The target is diadenosine tetraphosphate (Ap4A) hydrolase from Corynebacterium ammoniagenes.

Target sequence: MTEIEPSVFTKIINGELPGRFVYRDDKCAAFLTIEPLRYGHTLVVPLKQVDKWTDLDSETWLHLSNVSQEIGEAIKTAYDTPRTGFIIAGFDVHHTHIHLFPTEEMAEFDFSKAMAADATDPKAMDEAATRLRQHLNTDENGYRLS

Starting binder: MLLNKFSSLGFKIRSFKEGDDVYLEFSKDGKSVVVDLAKDNREEMRKFLESVGVDEPVEELLEAYEDIIEYVRAFYGV

Folding the sequences together gives this model.
């Protein structure tokens, strides 16, 4: 296996750093960003640490896309917004991640407006995770409830 | 690939809150330390790492510890 420095997302996935997971399976995990555009802003991340989404194998990409569609519907429903935003950028963390966030207008597609971590309310972050888990029928670690 | 230094050396890490206070627990081989994010715990962490007897340079683990502290402070808003 080629040695690479674990990304912050790999550390969160492996439990080295805490995360507010809303979904998890054997190919990917989804957890809340600590710098949300709006509460409910979720990152969908493959377990494989692949930098650019264009370098993912097709099976992983199709799975991420399918999961993102389900989470996107849950976000729209949970927050009663007309749309869920979808962005892939990847300039800051070199581990593929899809941004999904509740949104009502185009102006919200602007990362410079993201809440800094020290400006977020931890109770609101916990409530967002709980709300999304309920819509996704997942446990505290993001796994589907049977 | 090398995982996070603590994970690759067999440590378990968890964070938790008690009221408004945030803590991190590090454990390995039946030994543990719980650090309070409201306090400076670097020397307590050094003593814990020395007691476990890790082969890695203790200063490098302390740097990784400081990175973990920064992230966890951001996560809990403290």
């Amino acid at each position: 296996m080629t040695e690479i420095e674990p990304s912050v997302f790999t550390k969160i996935i492996n439990g080295e750093l805490p995360g507010r997971f809303v979904y998890r399976d054997d190919k990917c995990a989804a957890f809340l960003t600590i710098e949300p555009l709006r509460y409910g802003h979720t990152l969908v991340v493959p377990l494989k640490q692949v930098d650019k989404w264009t370098d993912l194998d097709s099976e992983t990409w199709l799975h991420l896309s399918n999961v993102s569609q389900e989470i996107g519907e849950a976000i729209k429903t949970a927050y009663d917004t007309p749309r869920t935003g979808f962005i892939i950028a990847g300039f800051d963390v070199h581990h593929t991640h899809i941004h999904l966030f509740p949104t009502e207008e185009m102006a919200e597609f602007d990362f410079s407006k993201a809440m800094a971590a020290d400006a977020t309310d931890p109770k609101a972050m916990d409530e967002a995770a709980t709300r999304l888990r309920q819509h996704l029928n997942t446990d505290e670690n993001g796994y589907r409830l049977s | 690939m090398l995982l996070n230094k603590f994970s690759s050396l067999g440590f378990k890490i968890r964070s938790f809150k008690e009221g408004d206070d945030v803590y991190l627990e590090f454990s390995k081989d039946g030994k543990s330390v719980v650090v309070d994010l409201a306090k400076d715990n670097r020397e307590e962490m050094r003593k814990f790492l020395e007691s476990v007897g890790v082969d890695e340079p203790v200063e490098e683990l302390l740097e990784a510890y400081e990175d973990i502290i920064e992230y966890v402070r951001a996560f809990y808003g403290v």

Nothing here was measured at the bench: every structure and outcome is a computer prediction.

## G19D and A74K

Problem: The starting binder has no reliable docked position, so neither its loop residue G19 nor A74, in its second helix, has known contacts. Do G19D and A74K strengthen its predicted hold on the target?

Solution: Yes, they strengthen it, and this variant becomes the parent for further mutations. K74 lies against target I34 and A117, while D19 makes no lasting contact. Lysine's long hydrocarbon stem may reach surface that alanine cannot, though the two mutations share the credit.

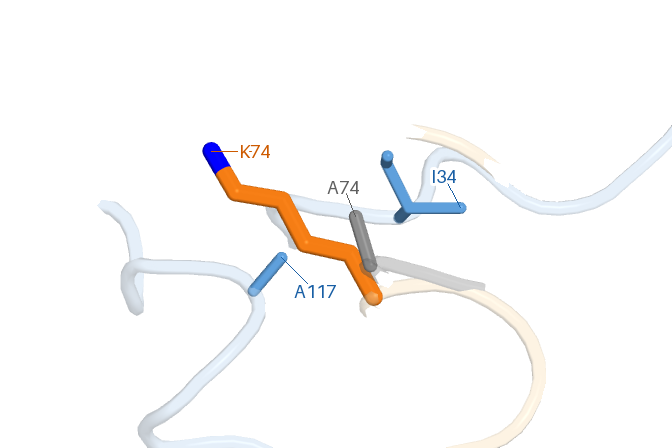
A74K beside target I34 and A117, with the old side chain gray, the new one orange and target residues blue. Dashes in these pictures mark polar contacts in a single prediction; the text counts only contacts that most of the models share.

## N4L and R14S

Problem: On the binder's first strand, N4 touches target E5 and P6 and hydrogen-bonds to the P6 backbone. On its second, R14 grazes target G15 and E16. With N4L and R14S, would you expect a stronger or weaker binder?

Solution: Stronger, in the model, and both mutations are kept. L4 meets target P6, T10 and N14, while S14 has no regular partner. The binder shifts, giving up some contacts but setting its I68 against target E16 and its V72 against target P18. Leucine's nonpolar packing may make up for the lost hydrogen bond.

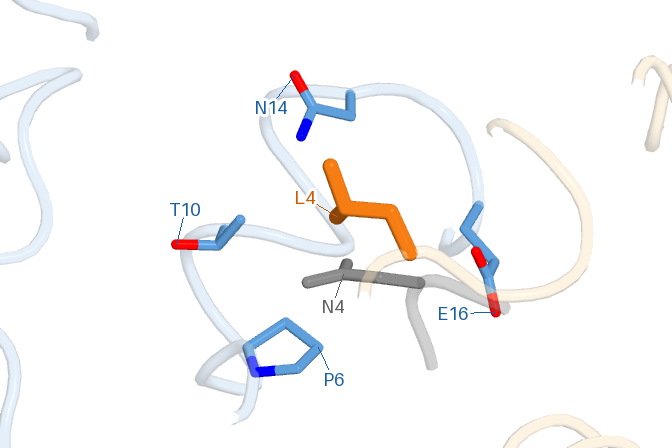
N4L with target P6, T10, N14 and E16, the old binder overlaid on the new pose.

## K47R and V72Y

Problem: Binder K47, in the first helix, has no regular target contact, and V72, in the second, rests on target P18. Are K47R and V72Y bad news for predicted binding?

Solution: Neither good nor bad, so the parent stays. R47 remains out of contact, and Y72 rests on the same proline as valine did. Binder L4 gains a contact with target K11 and binder S7 a backbone hydrogen bond to target E16, without evident benefit.

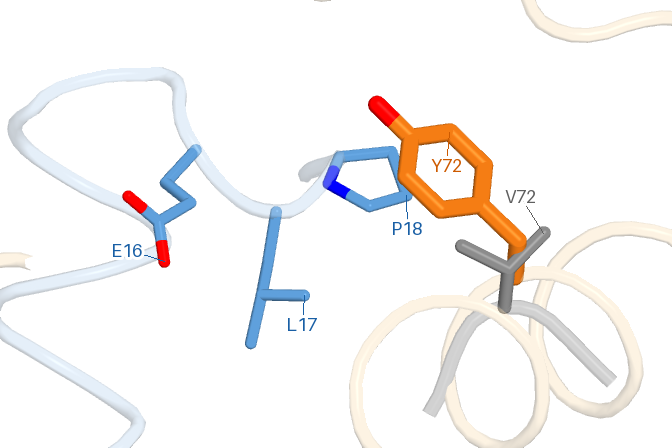
V72Y with target E16, L17 and P18.

## L3F, F6Y and Y71V

Problem: On the binder's first strand, L3 touches target E3, I4 and E5, and F6 touches target E16. In its second helix, Y71 sits against target V8, I12, L17, P18 and I34. Which direction does predicted binding move with L3F, F6Y and Y71V?

Solution: Sharply downward. The model can no longer place the binder reliably, and the variant is dropped. Valine is probably too short to cover the hydrophobic patch beneath the tyrosine ring, although the strand mutations may also contribute.

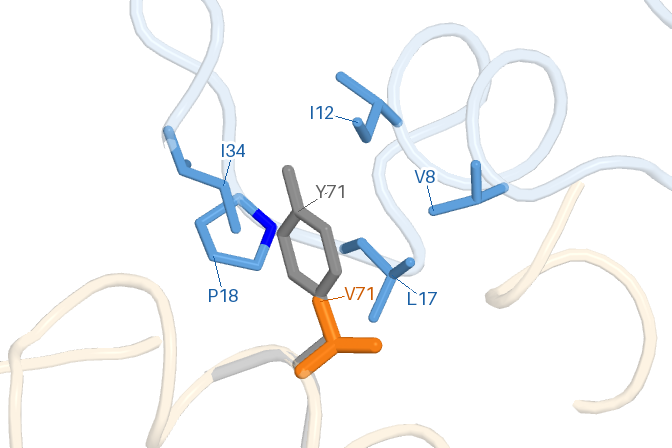
Y71V overlaid on the parent's pose, with target V8, I12, L17, P18 and I34.

## V72Y and R73K

Problem: Binder V72 rests on target P18, while its neighbor R73 has no consistent contact. Is V72Y with R73K predicted to be harmful or helpful to the complex?

Solution: Roughly neutral, and the parent is unchanged. Y72 again touches P18, and K73 finds no partner. The extra contacts from binder L4 and S7 return, but in this pose the larger ring seems to add little.

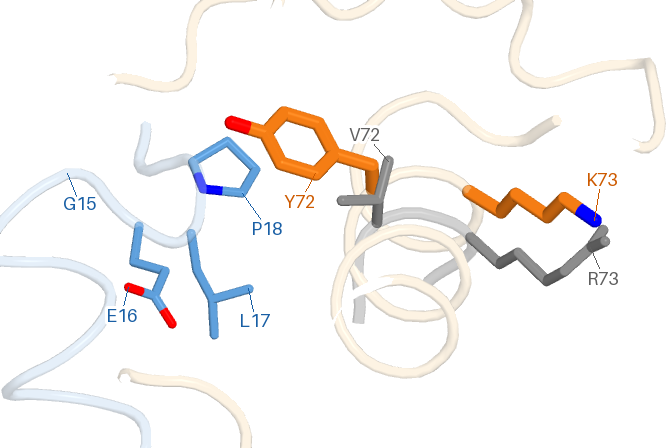
V72Y and R73K with target G15, E16, L17 and P18.

## S15A and K17Q

Problem: On the binder's second strand, S15 brushes target P18 and K17 has no lasting contact. Is predicted binding enhanced by S15A and K17Q?

Solution: Yes, enhanced, and this is the new parent. Neither new residue holds the target, but the pose moves. Binder L4 reaches target P18 and binder F6 reaches target L17 and P18, while binder I13 and I68 leave target E16. The gain may come from gathering hydrophobic side chains around that leucine and proline.

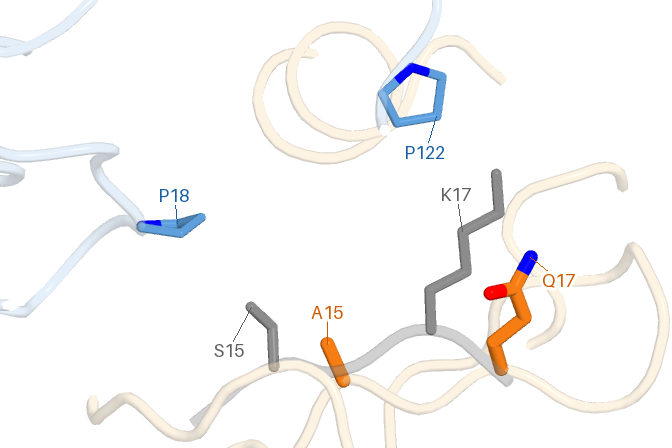
S15A and K17Q with target P18 and P122.

## V72I and K74E

Problem: Binder V72 touches target P18, and binder K74 lies on target I34 and A117. Do V72I and K74E tighten the modelled grip?

Solution: No, it gets much weaker, and both are discarded. The new residues keep those partners, but E74 brings a negative charge close to target E35, making repulsion a likely cause. Binder F75 also loses target I34, and binder S7 loses its backbone hydrogen bond to target G15. The part played by V72I is unresolved.

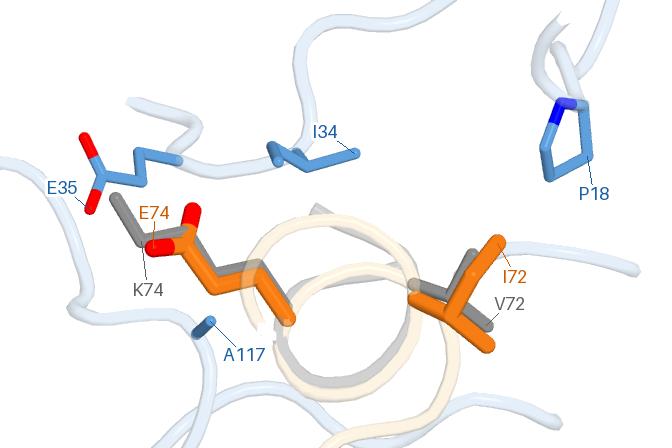
K74E and V72I with target P18, I34, E35 and A117.

## L9K and V72Y

Problem: Binder L9 is a loop residue with no regular contact, and V72 still rests on target P18. Would L9K and V72Y give a stronger or weaker predicted binder?

Solution: Stronger, and both carry forward. K9 has no steady partner, but Y72 now covers target L17 and P18 and hydrogen-bonds to the target's E16 backbone. Binder L4 adds target G15 and L17, and binder Y76 meets P18. Binder F6 leaves L17 and P18, and binder S7 loses its bond to G15.

V72Y was neutral in both earlier pairings, so context seems to matter. The intervening shift in pose, or L9K, may let the tyrosine use both its ring and its hydroxyl.

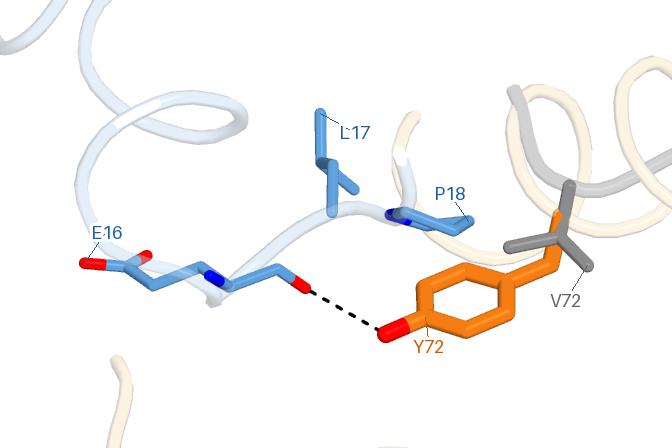
V72Y with target E16, L17 and P18.

## M45L, E56T and E59S

Problem: Binder M45 in the first helix, E56 in a loop and E59 in the second helix all lack regular target contacts. Are M45L, E56T and E59S bad news for computed binding?

Solution: No, they are good news, and all three join the parent. The replacements stay out of contact too, so the interface offers no explanation. Shedding negative charge might suit the acidic target, but that is conjecture.

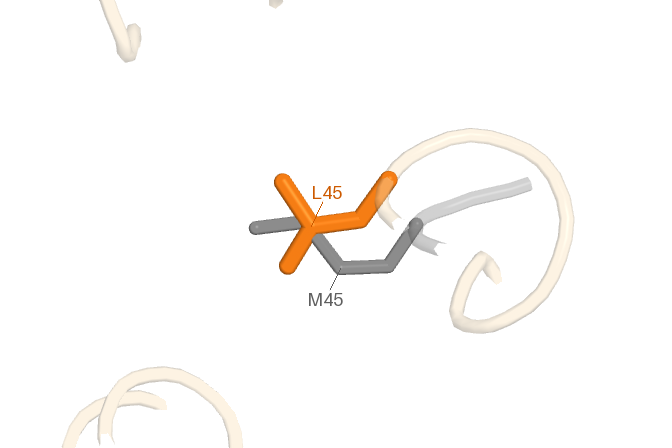
M45L, with no target residue near enough to show.

## V52A and E66L

Problem: Neither binder V52, in a loop, nor E66, in the second helix, consistently touches the target. Which way does predicted binding move with V52A and E66L?

Solution: Far downward, with no dependable pose, so the parent stands. No direct contact accounts for this. Trimming a valine and making a charged position greasy could disturb the binder's own fold.

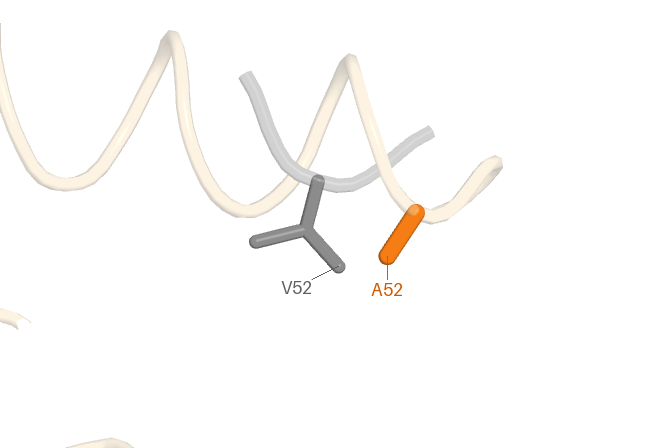
V52A overlaid on the parent's pose, with no target residue close enough to show.

## K74F and F75R

Problem: Binder K74 lies on target I34 and A117. Binder F75 covers target P18, G19 and R20, with a backbone hydrogen bond to R20. Are K74F and F75R expected to harm or help the complex?

Solution: They are very harmful in the model, which finds no convincing placement, and neither is kept. Arginine at 75 would remove a ring suited to the flat proline and glycine surface and could put a positive charge near target R20. K74F may add to the damage.

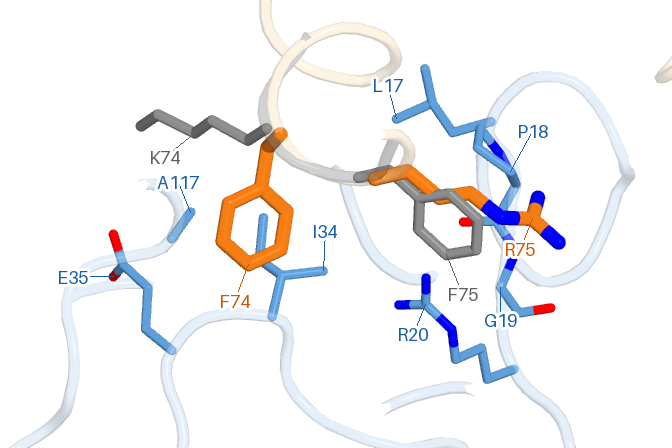
F75R and K74F overlaid on the parent's pose, with target L17, P18, G19, R20, I34, E35 and A117.

## Y72R, F75Y and Y76I

Problem: Binder Y72, F75 and Y76 all touch target P18. Y72 also engages target E16 and L17, and F75 target G19 and R20. Do Y72R, F75Y and Y76I enhance predicted binding?

Solution: No, it is greatly diminished. The pose becomes uncertain and the variant is set aside. Aromatic rings pack well against proline, and these mutations remove two while adding a hydroxyl to the third. That plausibly undoes the cluster, though no single mutation can be blamed.

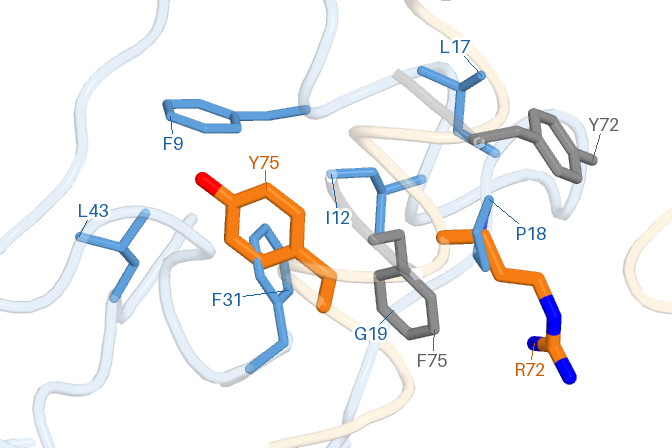
F75Y and Y72R overlaid on the parent's pose, with target F9, I12, L17, P18, G19, F31 and L43.

## D29N and K74F

Problem: Binder D29 is in a loop with no lasting contact, while K74 touches target I34 and A117. Do D29N and K74F strengthen the predicted hold?

Solution: No, it gets weaker, and the parent is retained. N29 stays out of contact. F74 keeps target A117 but trades I34 for D118, and binder Y71 loses target V8. A rigid, neutral ring may fit this acid-flanked site less well than lysine. Still, the binder docks, which suggests that F75R contributed to the earlier loss of pose.

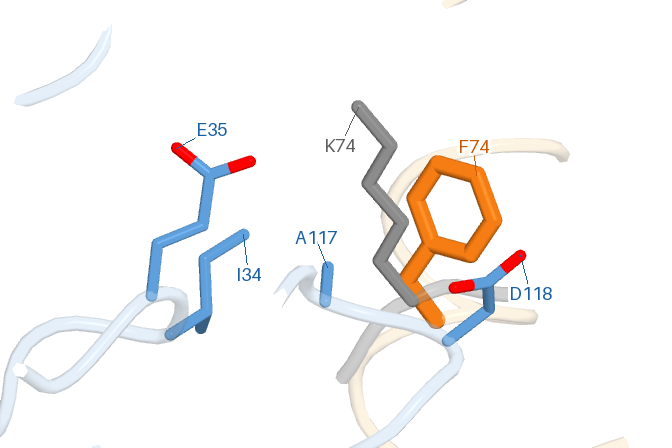
K74F with target I34, E35, A117 and D118.

## L4I, S8N and Y71Q

Problem: Binder L4 touches target G15, L17 and P18, and binder S8 skims target E16. Binder Y71 fills its hydrophobic patch and hydrogen-bonds to the target's P18 backbone. With L4I, S8N and Y71Q, is the predicted binder stronger or weaker?

Solution: Much weaker, with no trustworthy pose, and the variant goes no further. Polar glutamine is probably a poor cover for that patch. Both variants that replace Y71 lose their docking, pointing to a need for the ring, although each carries other mutations.

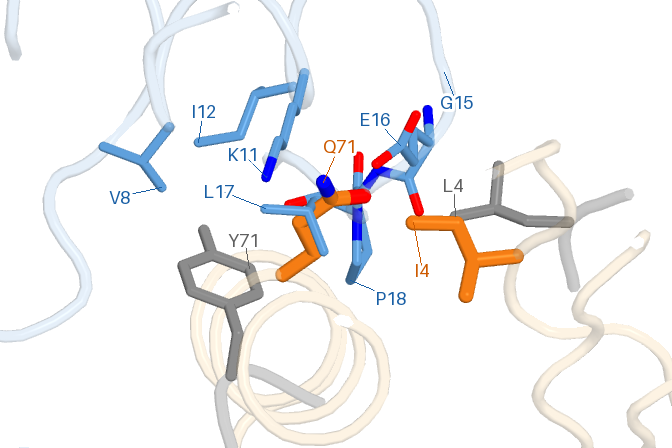
Y71Q and L4I overlaid on the parent's pose, with target V8, K11, I12, G15, E16, L17 and P18.

## L2E and G53K

Problem: Binder L2, on the first strand, and G53, in a loop, have no regular target partners. Are L2E and G53K bad news for modelled binding?

Solution: No, they are good news, and both are adopted. Neither new side chain settles on the target, and binder Y71 even loses its hydrogen bond to the target's P18 backbone. The contacts leave this gain unexplained.

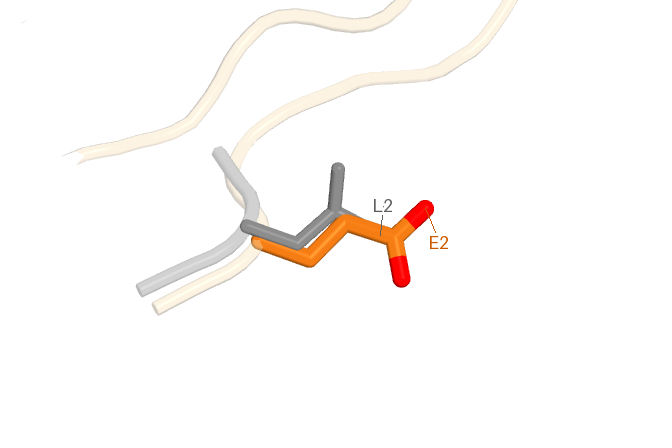
L2E, with no target residue near enough to show.

## K9S, Y72I and K74P

Problem: Binder K9 now grazes target E5. Binder Y72 engages target E16, L17 and P18, and binder K74 lies on target I34 and A117. Where does predicted binding go with K9S, Y72I and K74P?

Solution: Steeply downward, so the parent stays. Binder S9 and S8 hydrogen-bond to target E5, and binder F6 gains target K11 and L17. But I72 only brushes L17 and P18, with no hydrogen bond to E16, and binder L4 loses target G15, L17 and P18. P74 keeps the lysine's partners, though proline may distort the helix. The new polar contacts apparently cannot repay the lost packing.

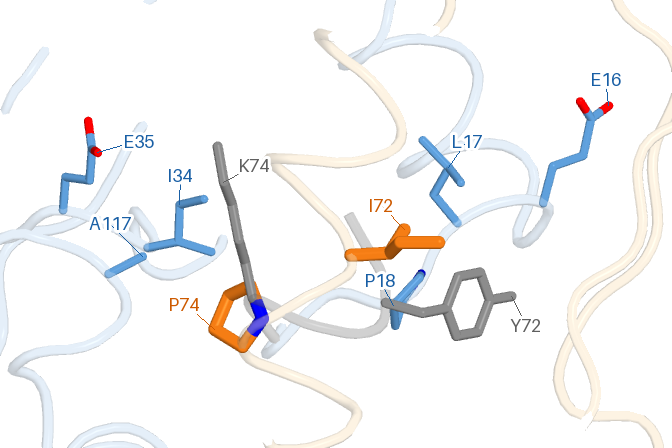
K74P and Y72I with target E16, L17, P18, I34, E35 and A117.

## What the target wants

The best design is the parent formed by adding L2E and G53K. It has a confidently modelled interface and is predicted to bind far better than the starting design.

Final binder: MELLKFSSKGFKISAFQEDDDVYLEFSKDGKSVVVDLAKDNREELRKFLESVKVDTPVSELLEAYEDIIEYYRKFYGV

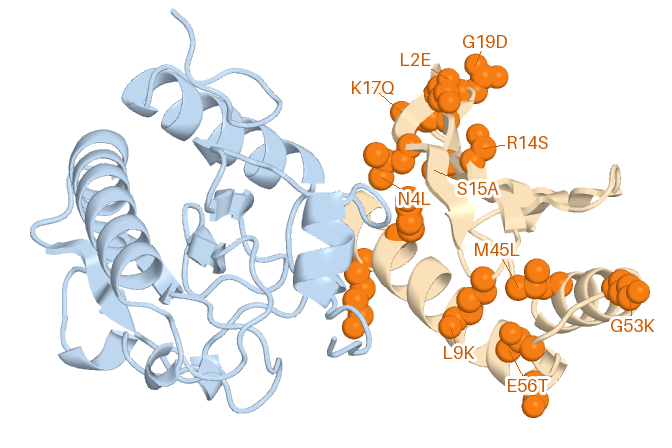
The final complex, with the target pale blue, the binder pale orange and side chains that differ from the start as orange spheres.

The predictions favor an aromatic face on the binder's second helix, gathered around target L17 and P18. Binder Y71 spans the hydrophobic patch of target V8, I12, L17, P18 and I34. Binder Y72 adds packing and a hydrogen bond to the target's E16 backbone, F75 covers target P18 through R20, and Y76 also leans on P18. Nonpolar side chains complete the surface, with binder L4 on target G15, L17 and P18, binder I68 on L17, and binder F6 on E16. At binder position 74, they favor a long, flexible, positive lysine across target I34 and A117, near E35.

They disfavor variants that shrink Y71 or make it polar, strip rings from the cluster around target P18, or put glutamate, phenylalanine or proline at 74. These lessons come from combined mutations, so each attribution is tentative. Positions outside the interface need care too, since changing them moves predicted binding in both directions.